User: An aromatic side chain, a phenylalanine on one of the target's strands, sits at the center of this site. The target is the bacterial propanediol utilization microcompartment protein PduU, and the binder is a nanobody.

Target sequence: MTTQHTTERMIQEYVPGKQVTLAHVIANPGKDLFKKLGLPDTISAIGILTITPSEASIIACDIATKSGAVKIGFLDRFTGAVVLTGDVSAIEYALSQVTRTLGEMMRFTACPITRT

Starting nanobody: EVQLLESGGGEVQPGGSLRLSCAASGSTLGIIAMSWYRQAPGKQREWVSTILLDIVILYAESVKGRFTISRDNAKNTLYLQMSSLRAEDTAVYYCARQPFGEDLDRGGRTYWGQGTLVTVKP

Modelled complex:
Amino acid sequence: MTTQHTTERMIQEYVPGKQVTLAHVIANPGKDLFKKLGLPDTISAIGILTITPSEASIIACDIATKSGAVKIGFLDRFTGAVVLTGDVSAIEYALSQVTRTLGEMMRFTACPITRT
Amino acid sequence: EVQLLESGGGEVQPGGSLRLSCAASGSTLGIIAMSWYRQAPGKQREWVSTILLDIVILYAESVKGRFTISRDNAKNTLYLQMSSLRAEDTAVYYCARQPFGEDLDRGGRTYWGQGTLVTVKP
């Protein structure tokens, strides 16, 4: 079936353990949350991603910030968590670009984007 | 400046439980992103759990189902409830406040406590 002569980087189906485990939009969060986060009141949305392996969070941030007007609010390569800030449409688009790119180009198992 | 003080470590038998506490003081900015890490002798520091935005709770696979992270906002205190402890859980446990929002934009850094030792007897 599979041989050890083949490189592991050949095109394969989704690799176990490569997943976007959460993709979530908080639209119009409460003012107290903005104050606690130290964020300007000009933003209207927060995007949250959790990703395995956790190192891929750096790649996700690169995809997201290149997709539009979003900023990194939190990035930790050890946890695989990313928080993005921006307006609602920018955040929704950035999360969709991250999940699509990781799923289609890098063979991650993606999850649906959820909203509150 | 943020100060982090861990407590609650000690010796416990396998299968036992401990609750670690981390009291945070100083600036309240960035307290929303807090984590537990641990370091066993001779090993690299290992992430254990994170609570983020009071919404997202993450656990390392090795502790999932056995450890519970929580926070008491009134006391500015982070907790790690540890149960079903094993010898592999023996480590110094560190509370960490990670940079977030404004702190990240200003080149903020992770703040670490001094650690609290947990020993699970073989």

With each chain numbered sequentially, not by an antibody scheme, how do the two meet?

Expert: Every structure and outcome here is predicted, and none is measured. That phenylalanine is target F74, touched by binder A33 in CDR1, L52 in CDR2, and Q98 and F100 in CDR3. Around it, CDR2 covers the target's hydrophobic strand residues L22, I26, I48 and V83, while the binder's framework W47 rests against target T79.

User: In CDR3, G101 makes a backbone-to-backbone hydrogen bond with target G73. What does G101N do?

Expert: It is computed to be strongly favorable, and this variant becomes the best design so far. N101 keeps the backbone bond, but the pose shifts. Binder L29 now meets target K36, and binder I32 reaches target F74 and V83. Binder F100 leaves F74 and V83 and lies against target L39, G73 and T85, while binder Q98 loses its hydrogen bond to target D76. The gain probably comes from this resettling, since the asparagine shows no new contact of its own.

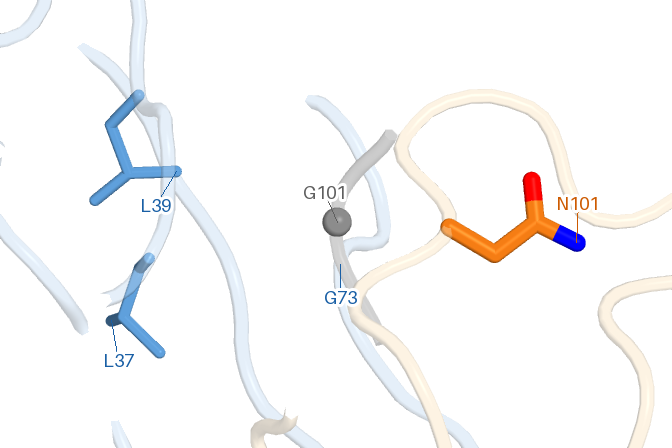
G101N beside target L37, L39 and G73, with the old residue gray, the new one orange and target residues blue. Throughout, dashed lines are the polar contacts of just the one model drawn; the description keeps to bonds found in a majority of the models.

User: With N101 carried forward, what about L104N? That CDR3 leucine touches target I72 and L75.

Expert: The substitution is computed to be neutral, so leucine stays. N104 only grazes target I72, which suggests that the leucine's contacts contribute little.

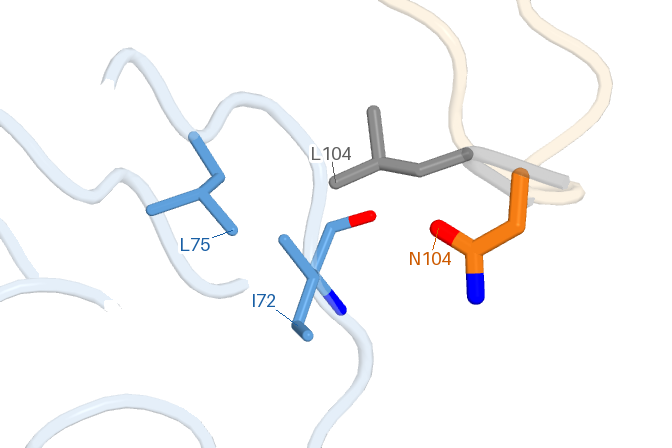
L104N with target I72 and L75.

User: The backbone of G30, in CDR1, hydrogen-bonds to the backbone of target K36. How does G30N fare?

Expert: This one is computed to be unfavorable. The bond disappears, and N30 makes only faint contact with target K36 and L37. Glycine may permit a backbone shape or close approach that asparagine cannot match.

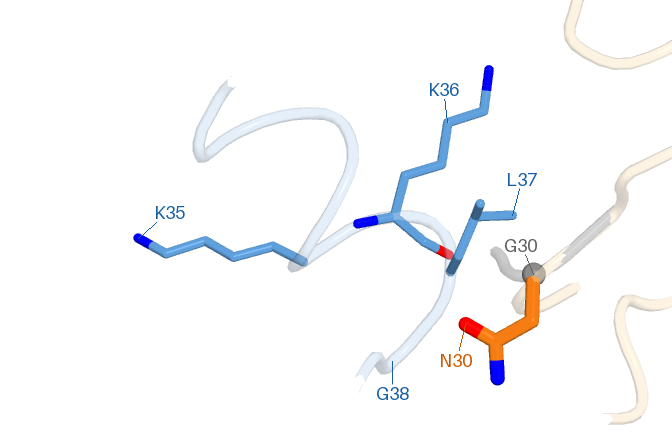
G30N near target K35, K36, L37 and G38, with the old binder laid onto the new pose.

User: Binder F100 lies against target L39, G73 and T85. What happens with F100M?

Expert: Methionine is computed to make no real difference and is not adopted. It keeps target L39 and G73 and trades T85 for L37. A flexible hydrophobic chain can apparently stand in for the ring.

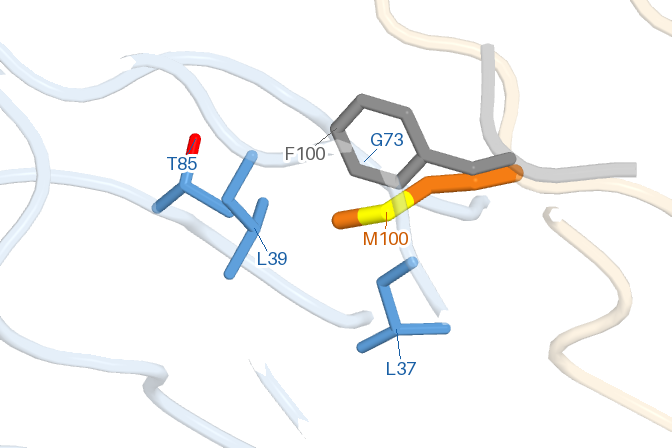
F100M among target L37, L39, G73 and T85.

User: And F100R, replacing the same ring beside target L39, G73 and T85?

Expert: Arginine is computed to be unfavorable. It gives up that packing and hydrogen-bonds to the backbone of target G38. Binder N101 gains contact with target F74 and a hydrogen bond to the backbone of target L75, but these seem not to repay the cost of replacing a hydrophobic group with a charge.

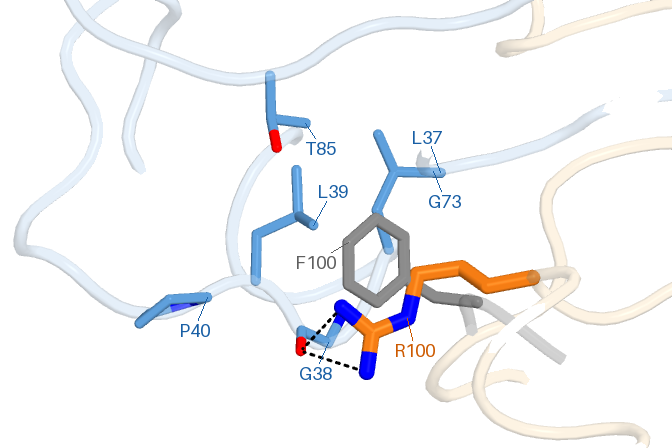
F100R with target G38, L39, G73 and T85.

User: In CDR2, L58 rests on target T50. What comes of L58P?

Expert: The variant is computed to be strongly unfavorable. No reliable pose emerges, so its contacts cannot be read. Proline restricts the backbone and lacks an amide hydrogen, which may distort this stretch of CDR2.

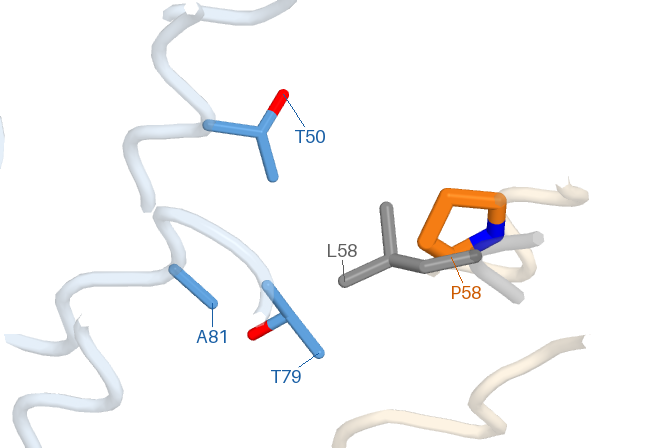
L58P with target T50, T79 and A81.

User: Back at F100 and its contacts with target L39, G73 and T85, what does F100K do?

Expert: Lysine is computed to be strongly unfavorable, and the binder cannot be placed with confidence. As with arginine, a charge probably suits this patch poorly, though there are no contacts to explain why lysine does worse.

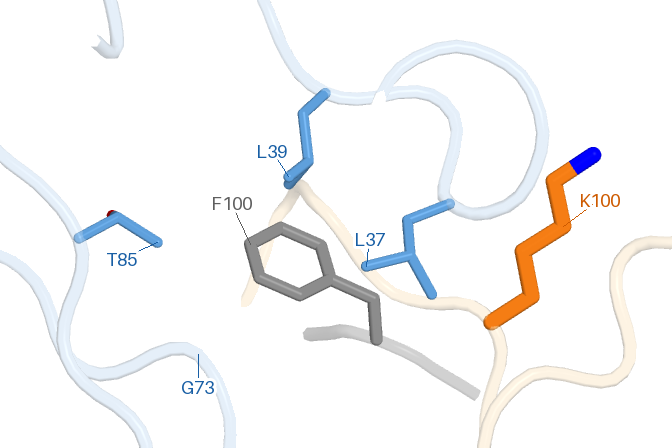
F100K laid onto the earlier design's pose, near target L37, L39, G73 and T85.

User: F100Y adds a hydroxyl to the ring that touches target L39, G73 and T85. What is the result?

Expert: It is computed to be strongly unfavorable. Y100 keeps those contacts, adds target P40 and hydrogen-bonds to T85. In CDR1, however, L29 loses target K36 and I32 loses target L37. Accommodating the hydroxyl may pull CDR1 away, so a new hydrogen bond need not improve the interface as a whole.

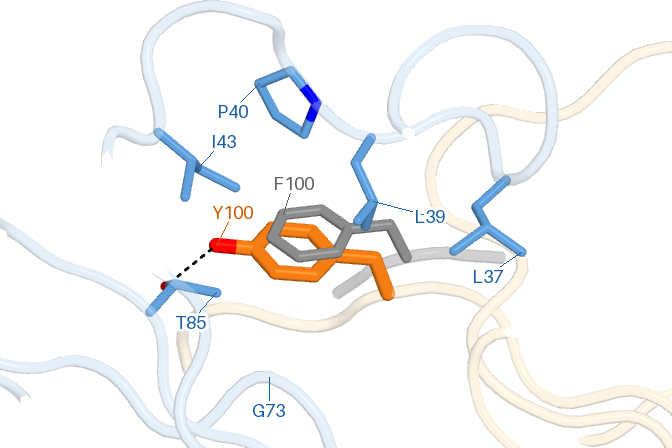
F100Y among target L37, L39, P40, G73 and T85.

User: What if L104D puts an acid where the leucine meets target I72 and L75?

Expert: The effect is computed to be neutral. D104 has no lasting contact with the target, again suggesting that this packing is dispensable.

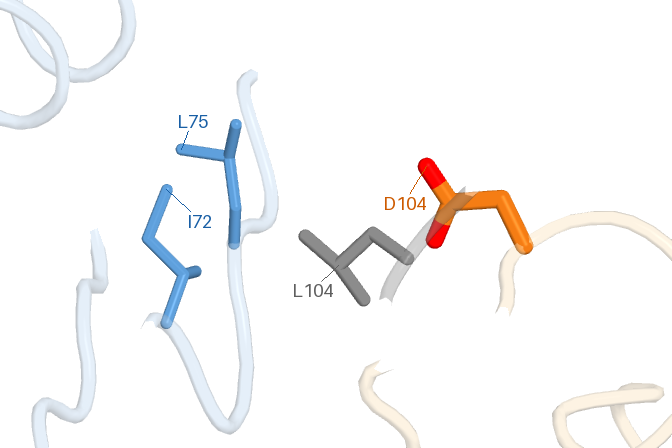
L104D with target I72 and L75.

User: How about L58K, at the leucine resting on target T50?

Expert: That substitution is computed to be unfavorable. K58 touches target T50 and T79, and the binder's own T50 also reaches T79, while binder L104 loses target L75. The likely cost is partly burying a charge with no acidic partner.

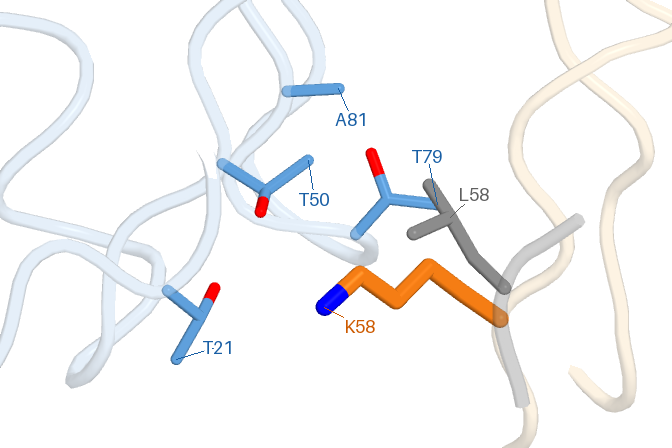
L58K near target T21, T50, T79 and A81.

User: D103 in CDR3 only brushes target I72. What does D103I give?

Expert: Isoleucine here is computed to be unfavorable. It merely skims target L75, while binder W47 loses target F78 and binder L104 loses L75. The aspartate may help shape the loop, but the contacts do not clearly explain the result.

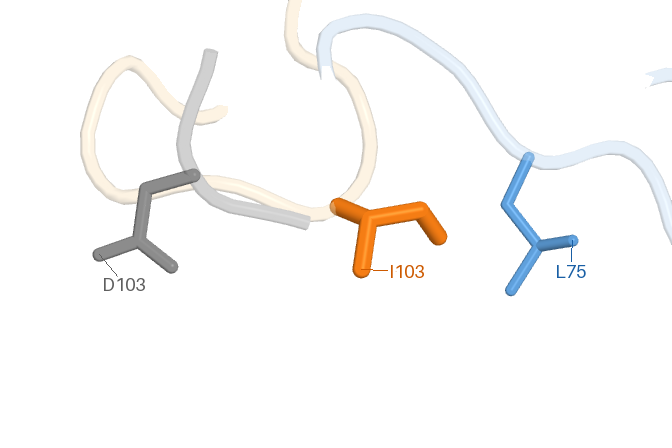
D103I beside target L75, with the old binder laid onto the new pose.

User: In CDR1, L29 leans on target K36. What about L29K?

Expert: It is computed to be neutral, and L29 remains. K29 has only glancing contact with target K35, K36 and G38. This position probably lies at the rim, where a charge can stay in water.

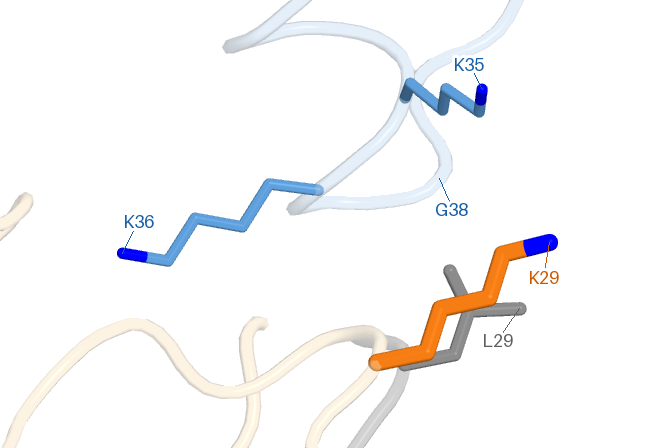
L29K with target K35, K36 and G38.

User: L104W enlarges the side chain touching target I72 and L75. How does it compare?

Expert: Tryptophan is computed to be on a par with the best design so far. It touches the same residues, and binder F100 picks up target L37. Extra bulk seems to be accommodated without benefit.

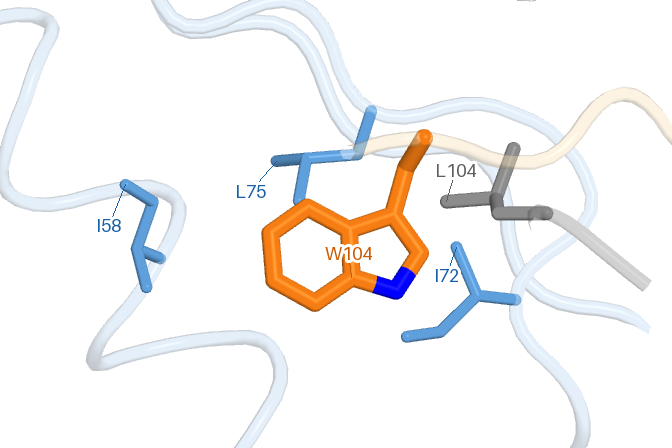
L104W near target I58, I72 and L75, with the old binder laid onto the new pose.

User: V56 in CDR2 sits against target L22. What follows from V56Q?

Expert: The change is computed to be unfavorable. Q56 still touches target L22, so the difference is probably chemical: a polar amide matches that hydrophobic surface less well than compact valine.

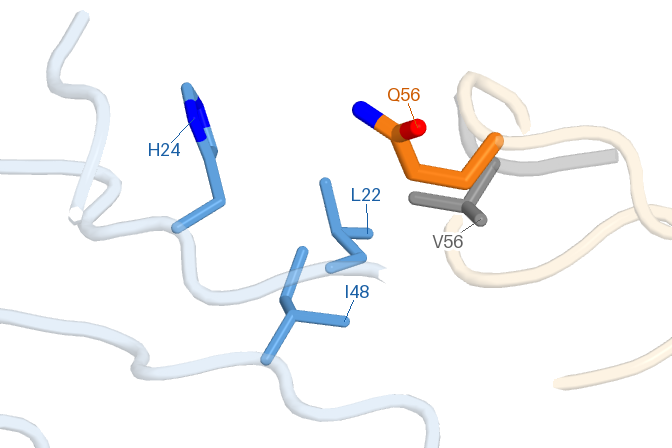
V56Q with target L22, H24 and I48.

User: And L104G, which removes the side chain contacting target I72 and L75?

Expert: Even glycine is computed to be neutral. It holds no stable target contact, strengthening the inference that the interface does not depend on this side chain.

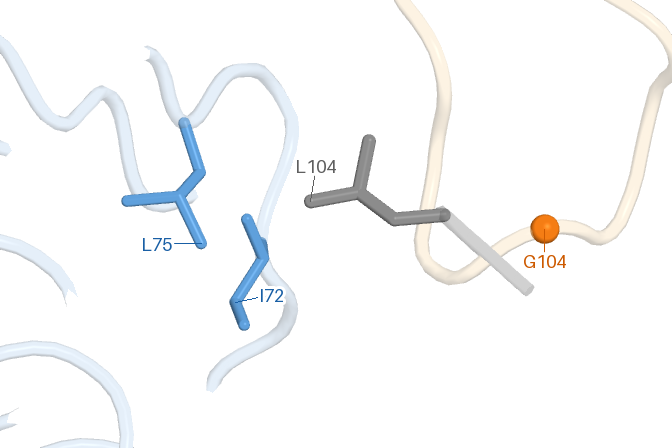
L104G with target I72 and L75.

User: What does F100L do in place of the ring on target L39, G73 and T85?

Expert: Leucine is computed to leave things about level, so F100 stays. L100 retains target L39 and G73 without T85. Together with methionine, it suggests that nonpolar character matters more here than aromaticity.

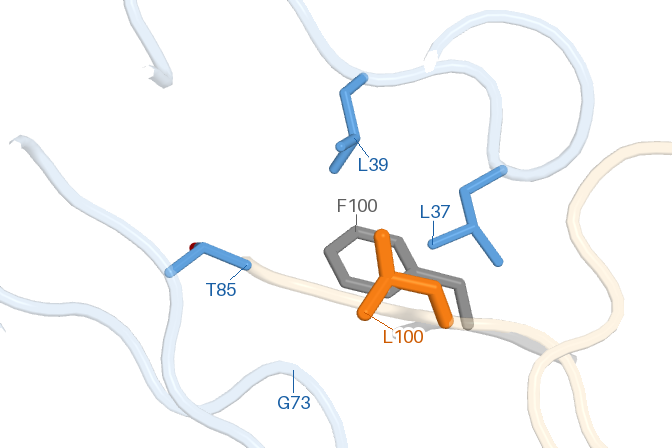
F100L among target L37, L39, G73 and T85.

User: Q98 in CDR3 lies against target F74. How does Q98R turn out?

Expert: This variant is computed to be neutral and is not kept. R98 holds on to F74, hydrogen-bonds to the backbone of target L75 and forms a salt bridge with target D76, while binder W47 loses target F78. That loss, or the cost of stripping water from the charges, may cancel the gains.

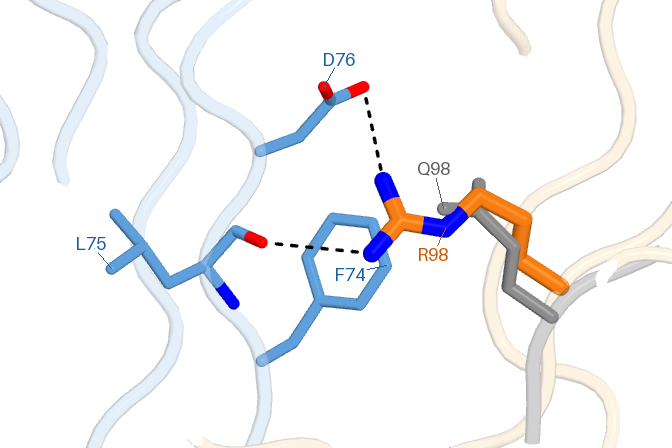
Q98R with target F74, L75 and D76.

User: What about L58Y, at the CDR2 leucine touching target T50?

Expert: Tyrosine is computed to be favorable, and it joins N101 in the best design so far. Y58 lies against target Q12, T50, T79 and A81 and hydrogen-bonds to that T50. Nearby, binder D54 gains a backbone hydrogen bond to target R9, binder V56 meets target M10, and binder I57 meets R9, although binder L104 loses target L75. The uncharged ring plausibly fills more of the surface and helps CDR2 engage the target's N-terminal loop.

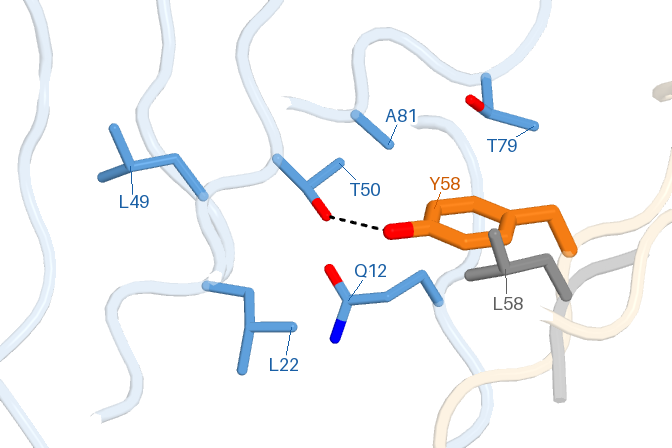
L58Y among target Q12, L22, T50, T79 and A81.

User: In that design, I51 of CDR2 just grazes target R9. What does I51F do?

Expert: It is computed to be neutral, so I51 stays. F51 makes fuller contact with R9, but leaning on a flexible loop side chain may be worth little.

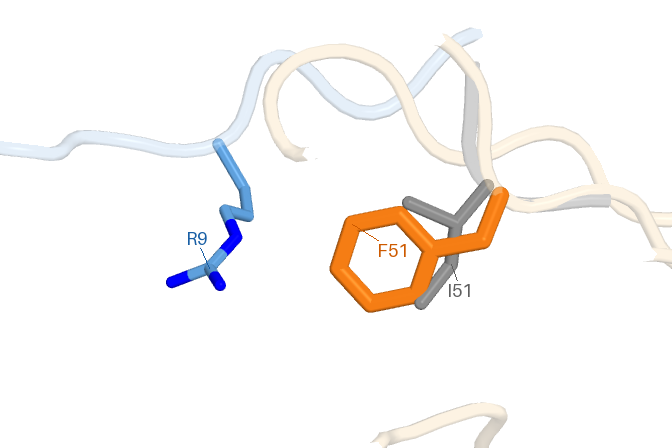
I51F beside target R9.

User: Which design is best overall?

Expert: The one carrying G101N+L58Y. Against the start it is computed to be strongly favorable, and its interface is predicted with confidence.

Its sequence: EVQLLESGGGEVQPGGSLRLSCAASGSTLGIIAMSWYRQAPGKQREWVSTILLDIVIYYAESVKGRFTISRDNAKNTLYLQMSSLRAEDTAVYYCARQPFNEDLDRGGRTYWGQGTLVTVKP

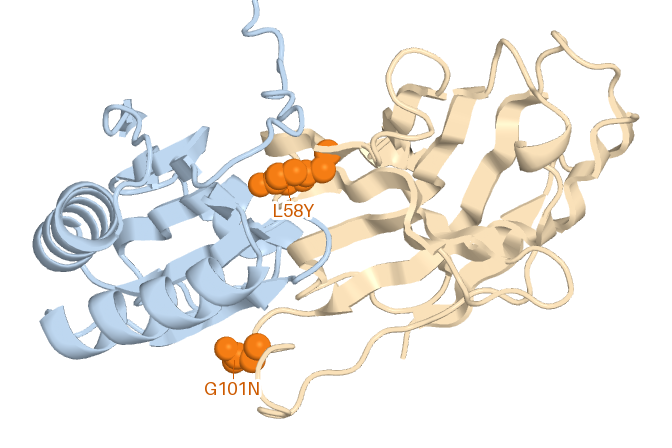
The whole final complex, with the target pale blue, the binder pale orange and the side chains from G101N+L58Y as orange spheres.

User: What does this target want from a binder?

Expert: The predictions favor a largely hydrophobic cover over target F74, V83 and I48, supplied by binder I32, A33, L52, L53 and V56, with Q98 also on F74. The binder's framework aromatics Y37 and W47 meet the target loop at F78 and T79. Backbone hydrogen bonds flank this core, from binder N101 to target G73 and from binder I55 and I57 to the target's M10 to Q12 stretch.

Among the binder positions varied, the predictions favor asparagine over glycine at 101, apparently through the pose it brings, and tyrosine at 58, where it both packs and hydrogen-bonds. They favor a nonpolar side chain at 100, with phenylalanine, methionine and leucine about equal, and they prefer G30, V56 and D103 to the replacement tried at each.

They disfavor a positive charge or tyrosine at 100, proline or lysine at 58, and glutamine at 56. Position 104 tolerates everything tried, from glycine to tryptophan, and the substitutions at 29, 51 and 98 change little. Added contacts alone, even a salt bridge, do not ensure stronger predicted binding.